# Mutating a nanobody against Immunity protein 10

The surface this nanobody covers combines a helix, a neighboring strand and loops bearing acidic and aromatic side chains. It belongs to Immunity protein 10 of a polymorphic toxin system from Pseudomonadota.

Target sequence: MMTYDLYGVECLNLVSAKAQIEALAGILFEERDSTYHGGVYYLYGDNSSEHFVLKNNIDPYDGEPVEQEFSDYPVLLYVNATGRSLELMEILKRKAGFSLLRHEVF

Starting nanobody (VHH) sequence: QVQLQESGGGLVQAGGSLRLSCKASGILSNLRYITWYRQAPGKERELVALIMDDGTTDTVDSVKGRFTISRDNVQNTVYLEMNNLKPEDTAVYYCNAGDKRTRTEYWGQGTQVTVSS

In silico complex, binder last:
Amino acid sequence: MMTYDLYGVECLNLVSAKAQIEALAGILFEERDSTYHGGVYYLYGDNSSEHFVLKNNIDPYDGEPVEQEFSDYPVLLYVNATGRSLELMEILKRKAGFSLLRHEVF
Amino acid sequence: QVQLQESGGGLVQAGGSLRLSCKASGILSNLRYITWYRQAPGKERELVALIMDDGTTDTVDSVKGRFTISRDNVQNTVYLEMNNLKPEDTAVYYCNAGDKRTRTEYWGQGTQVTVSS
């Protein structure tokens, strides 16, 4: 089973969130830039396997939240297609203080 | 502010069953998630089970098939049904919840589960 988790990040700095996740989860993000993702964002992995997307919750063109229901969170972390959801949840939710917003099992 | 209170812990023989309760002082639907954690002596607290506001549940591999998390929105209570208990399940069990609106996390005080061989 593959799981898709969404976390809200209340640290106001995308770069700080990147560094914290890299240290705690033992991964390295690649910086990307895309109009679809609201400018600069961070990617680990690829669509064929587990992949993380870290981005701002604001579209720079119109100022609307990417996740409307969670507009109060300035930074979003997507943990996609993971087989280790609950292990990562301990790291991200409990140790890093990220807010778990969505947990979907496919 | 939501208060969480665990109950239902105790001493049980290996292979036995217990049902833990986590009663919330507020409406469960105002919570994003409820989780059960456990902490054995000298060890770090570990996540055991999760229930989301949409009813989706999950459990860690070590208890999968033995533990079931559920909720009763009328009684504002979340349950952890533990079957086929093993000595390594001995721990203090805590419930934890995240508030949808305030982003506050709440913790209960814990309930002791002891499984004897």

Residues are numbered sequentially along each chain, not by an antibody scheme. All structures and outcomes here come from computation, and none has been measured. Each step mutates the parent, meaning the best design so far.

## Step 1: Arg103Trp

Problem: What does Arg103Trp in the nanobody's CDR3 do?

Solution: Predicted binding is greatly reduced. Arg103 forms salt bridges with target Glu10 and Asp72 and rests against target Tyr73. The mutant cannot be placed reliably, plausibly because a bulky, neutral indole cannot pair with these acids.

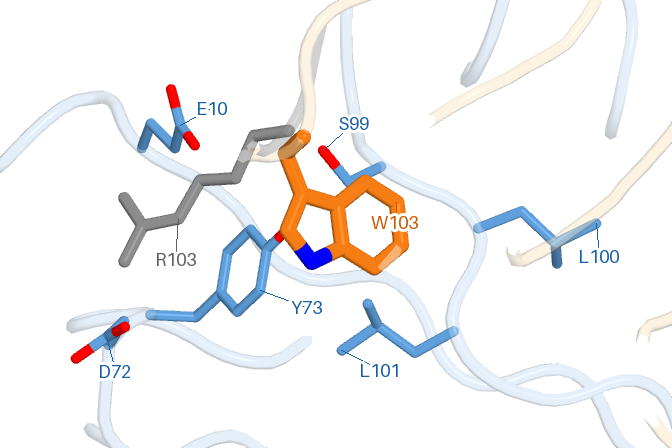
Arg103Trp, overlaid on the parent's pose, with the old side chain gray, the new one orange and target residues including Glu10, Asp72 and Tyr73 blue. These views use one predicted model apiece and draw its polar contacts as dashes; the discussion ignores those that don't recur across predictions.

## Step 2: Arg103Lys

Problem: How does Arg103Lys fare at the same position?

Solution: Predicted binding is improved, and the mutant becomes the parent. Lysine keeps the salt bridges to target Glu10 and Asp72 and the contact with Tyr73, though this model lacks arginine's hydrogen bond to the Asp72 backbone. Positive charge appears to suit the patch, but the contacts do not explain lysine's advantage.

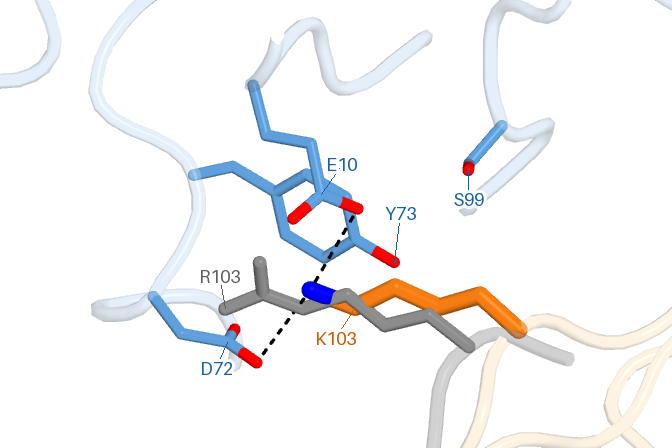
Arg103Lys beside target Glu10, Asp72 and Tyr73.

## Step 3: Thr56Val and Glu105Asp

Problem: What follows from combining Thr56Val in CDR2 with Glu105Asp in CDR3?

Solution: The pair is computed to be favorable, and both mutations carry forward. Valine, like threonine, only grazes target His103, while the shorter aspartate retains the salt bridge to target Lys93. Binder Tyr33 gains contact with target Met89, and binder Leu50 with target Leu86. This suggests a closer fit against the helix, though neither mutation can be credited alone.

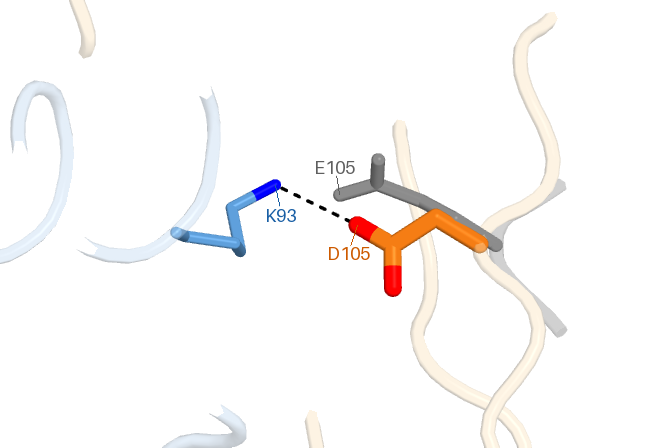
Glu105Asp beside target Lys93.

## Step 4: Thr35Asp and Leu50Val

Problem: How does the design respond to Thr35Asp in CDR1 plus Leu50Val in CDR2?

Solution: Predicted binding falls sharply, so the parent stays. Leu50 nestles among target Leu86, Met89, Leu100 and His103, and Thr35 brushes target Met89. The mutant yields no trustworthy complex. Valine may be too short for this largely hydrophobic patch, or aspartate may bring an unwelcome charge near it.

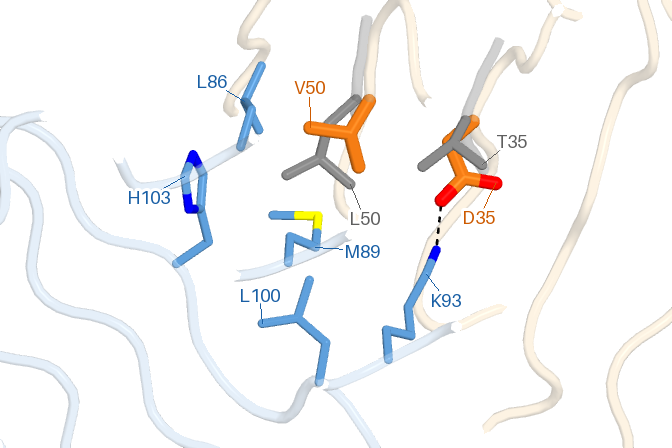
Thr35Asp and Leu50Val with target Leu86, Met89, Leu100 and His103.

## Step 5: Arg32Asn and Asp105Tyr

Problem: What is the effect of Arg32Asn in CDR1 together with Asp105Tyr in CDR3?

Solution: The combination is computed to be highly unfavorable. In the parent, Arg32 lies against target Phe70 and Leu101, and Asp105 pairs with target Lys93. The mutant's binding mode is uncertain. Asparagine has less reach and tyrosine cannot form a salt bridge, so either could be responsible.

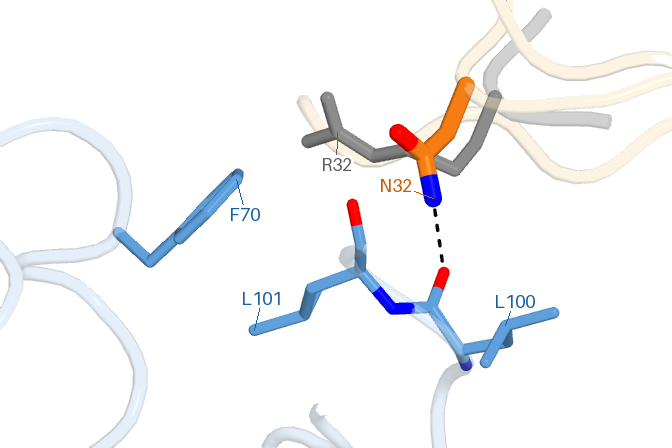
Arg32Asn near target Phe70, Leu100 and Leu101.

## Step 6: Tyr33Phe

Problem: What happens when Tyr33Phe removes a hydroxyl from CDR1?

Solution: Predicted binding is reduced, and tyrosine stays. Tyr33 touches target Met89, Lys93 and Leu100, whereas phenylalanine keeps only Leu100. Binder Tyr37 also loses its hydrogen bond to target Lys93, although binder Leu47 gains a backbone hydrogen bond to target Glu90. The hydroxyl may help seat the ring between helix and strand.

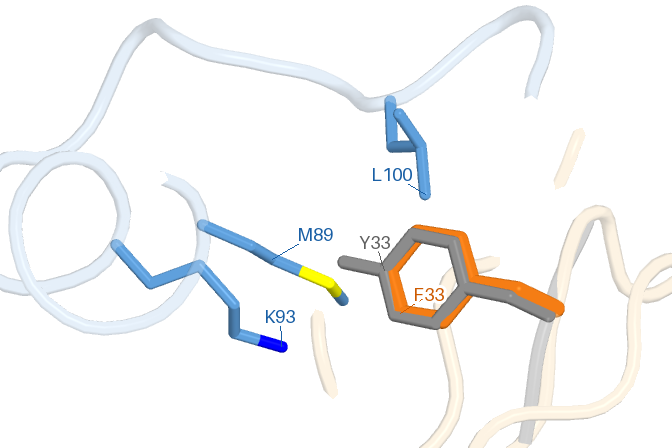
Tyr33Phe with target Met89, Lys93 and Leu100.

## Step 7: Gly98Leu

Problem: What comes of adding a side chain to CDR3 with Gly98Leu?

Solution: The mutation improves predicted binding and joins the parent. Glycine has no consistent target contact, while leucine lightly meets target Ser99 and Leu100. A backbone hydrogen bond also appears between binder Arg45 and target Arg94. With so little direct contact, the gain may come from restricting the loop's flexibility.

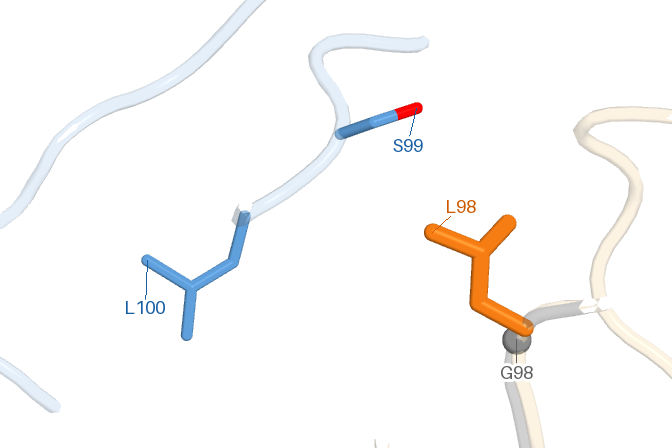
Gly98Leu beside target Ser99 and Leu100.

## Step 8: Arg32Val

Problem: How does Arg32Val in CDR1 compare with the parent?

Solution: Predicted binding is much reduced. Valine retains target Leu101 but loses Phe70, and binder Met52 loses target Leu100. A new hydrogen bond from binder Tyr33 to target Lys93 and a salt bridge from binder Lys100 to target Glu69 do not compensate. Arginine's long reach probably contributes to its fit.

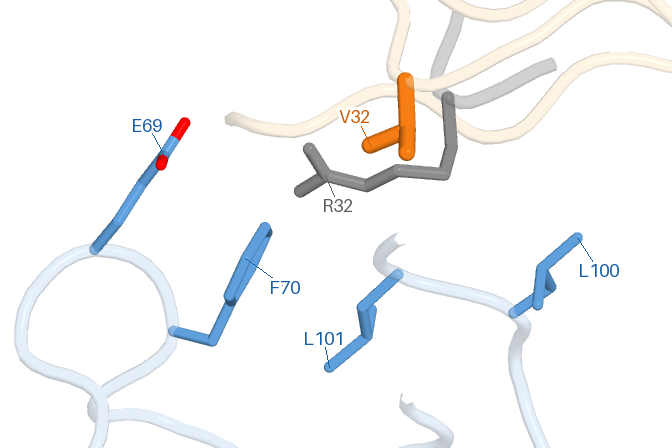
Arg32Val with target Glu69, Phe70, Leu100 and Leu101.

## Step 9: Asn96Arg

Problem: What does Asn96Arg do at the base of CDR3?

Solution: It is computed to be strongly unfavorable. Asn96 hydrogen-bonds to target Lys93, and the mutant finds no dependable placement. Arginine probably crowds this site and repels the lysine.

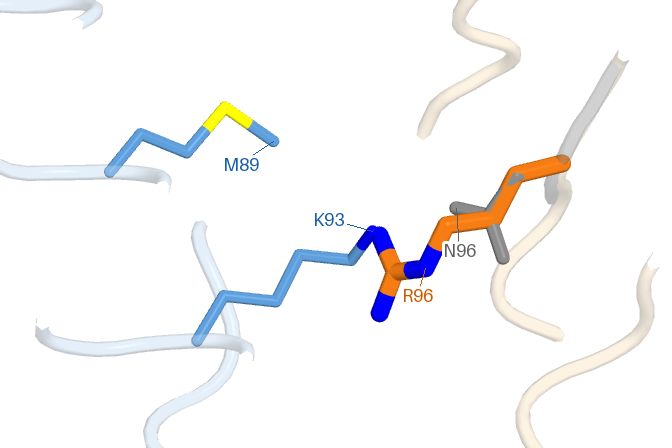
Asn96Arg, overlaid on the parent's pose, near target Met89 and Lys93.

## Step 10: Asp105Trp

Problem: How does Asp105Trp in CDR3 affect the design?

Solution: Predicted binding drops steeply, and the modelled complex becomes unreliable. Tryptophan cannot reproduce aspartate's salt bridge to target Lys93. Both acids tried here make that bridge, which suggests a need for negative charge, although aromatic bulk could also be at fault.

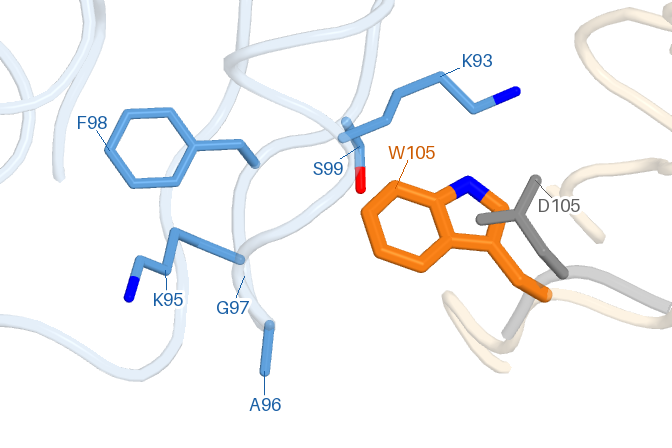
Asp105Trp near target Lys93, Lys95 and Phe98.

## Step 11: Asp58Asn

Problem: What happens when Asp58Asn neutralizes a charge in CDR2?

Solution: Predicted binding is essentially unchanged, and the parent keeps aspartate. Asparagine packs less against target His103 but preserves the hydrogen bond to it and the contact with target Leu86. The charge itself therefore seems dispensable.

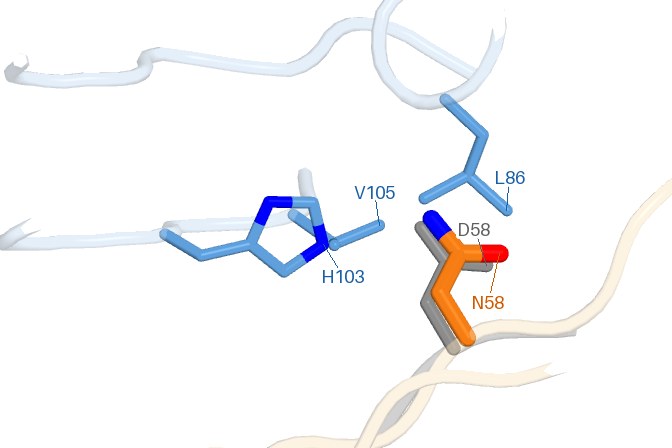
Asp58Asn with target Leu86, His103 and Val105.

## Step 12: Arg32Lys and Asp58Ala

Problem: What results from Arg32Lys in CDR1 with Asp58Ala in CDR2?

Solution: A large reduction in predicted binding follows, with no clear binding mode. Alanine cannot make Asp58's hydrogen bond to target His103. Lysine keeps the charge of Arg32 but lacks its flat guanidinium group, and may fit target Phe70 and Leu101 less well. These effects cannot be separated here.

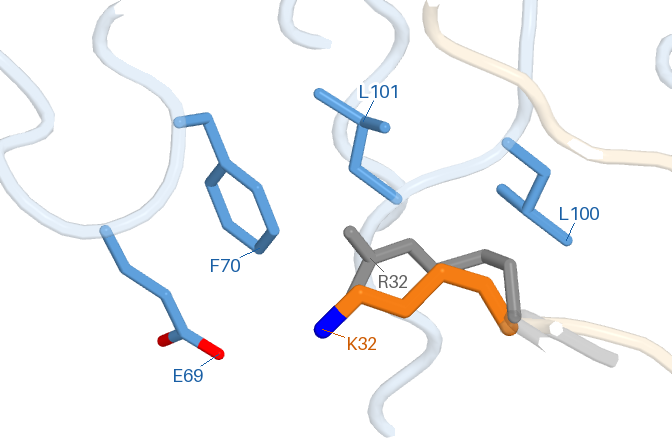
Arg32Lys, overlaid on the parent's pose, near target Glu69, Phe70 and Leu101.

## Step 13: Arg32Leu and Tyr33Asn

Problem: How do the adjacent CDR1 mutations Arg32Leu and Tyr33Asn fare?

Solution: Together they are computed to be unfavorable. Leucine preserves contact with target Phe70 and Leu101. Asparagine trades the ring's contacts with target Met89, Lys93 and Leu100 for a hydrogen bond to the Leu100 backbone.

Binder Tyr37, Arg45 and Leu50 lose their respective links to target Lys93, Arg94 and Leu86, and binder Asp53 approaches the like-charged target Glu69. A looser hold on the helix may explain the decline, which cannot be assigned to either mutation alone.

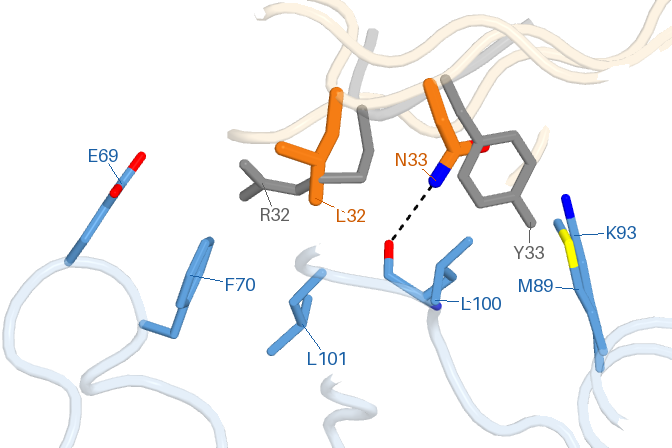
Arg32Leu and Tyr33Asn with target Phe70, Met89, Lys93, Leu100 and Leu101.

## Step 14: Val56Asn

Problem: What does the polar mutation Val56Asn do in CDR2?

Solution: Predicted binding stays about the same, so valine remains. Its packing against target His103 gives way to a hydrogen bond with that residue's backbone, apparently an even exchange.

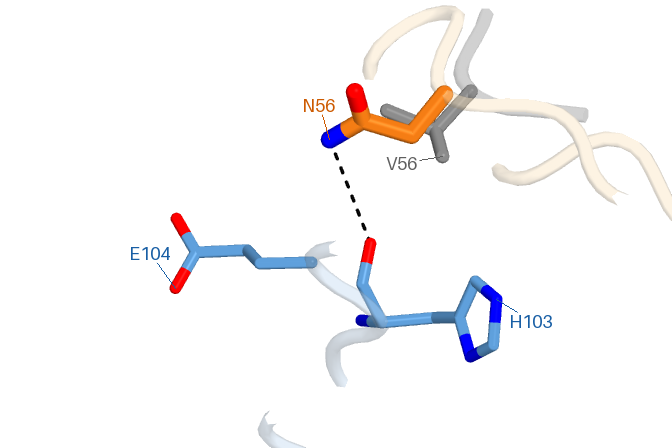
Val56Asn beside target His103 and Glu104.

## Step 15: Leu98Glu and Lys103Phe

Problem: What is the outcome of Leu98Glu with Lys103Phe, both in CDR3?

Solution: Predicted binding is severely reduced. Glu98 hydrogen-bonds to target Ser99, but Phe103 keeps only target Tyr73, giving up lysine's salt bridges to Glu10 and Asp72. Binder Arg32 loses target Phe70, and binder Tyr37 and Arg45 lose their hydrogen bonds to the helix. The missing positive charge is a likely cause, as in step 1, though glutamate may contribute.

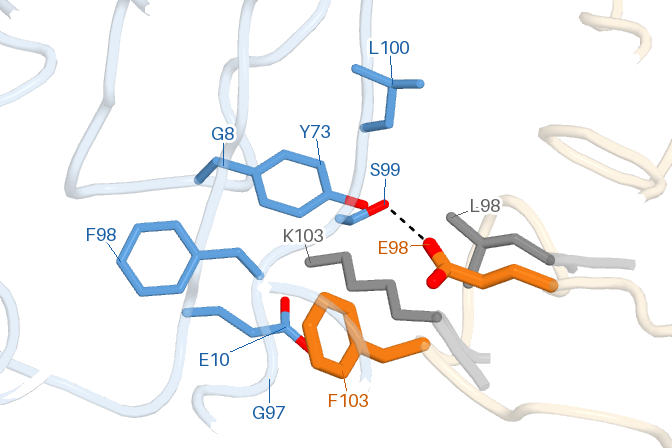
Leu98Glu and Lys103Phe with target Glu10, Tyr73, Ser99 and Leu100.

## Step 16: Leu98His

Problem: How does Leu98His in CDR3 compare with the parent?

Solution: Predicted binding is roughly unchanged, and leucine is retained. Histidine replaces light contact with target Ser99 and Leu100 by a hydrogen bond to Ser99. Binder Tyr37 gains contact with target Glu90, while binder Arg45 loses its bond to target Arg94. The position evidently does not require a hydrophobic side chain.

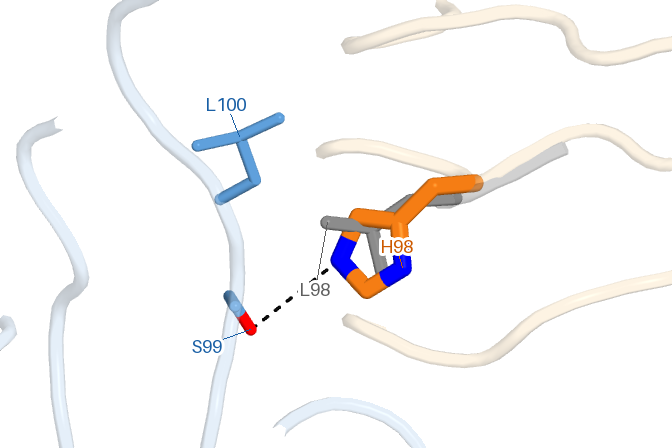
Leu98His beside target Ser99 and Leu100.

## The resulting design

The best design overall is that of step 7, carrying Thr56Val, Gly98Leu, Arg103Lys and Glu105Asp. Its predicted binding is greatly improved over the start, and its interface is modelled with confidence.

Final sequence: QVQLQESGGGLVQAGGSLRLSCKASGILSNLRYITWYRQAPGKERELVALIMDDGVTDTVDSVKGRFTISRDNVQNTVYLEMNNLKPEDTAVYYCNALDKRTKTDYWGQGTQVTVSS

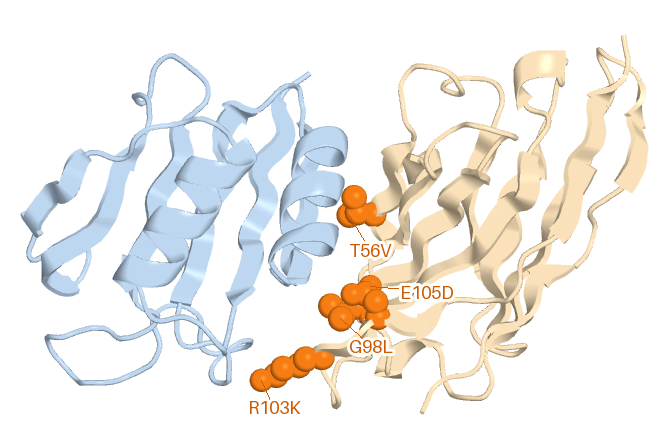
The whole final complex, with the target pale blue, the binder pale orange and side chains that differ from the start as orange spheres.

## What this target wants from a binder

The predictions favor complementary charges in CDR3. Binder position 103 needs a positive side chain for target Glu10 and Asp72, with lysine preferred to arginine. An acid at binder position 105 suits target Lys93, which also hydrogen-bonds to binder Asn96 and Tyr37.

Across the helix and strand, the favored design covers target Leu86, Met89 and Leu100 with binder Tyr33, Leu47, Leu50, Met52 and Val60, although Leu47, Met52 and Val60 are untested. Binder Arg32 spans target Phe70 and Leu101, and every variant replacing it fares worse, though only valine is tested alone.

Other binder positions allow more choice: leucine or histidine at 98, valine or asparagine at 56, and aspartate or asparagine at 58. The predictions argue against aromatic residues at binder positions 103 and 105, arginine at 96, valine at 32, removing the Tyr33 hydroxyl, and combining Thr35Asp with Leu50Val.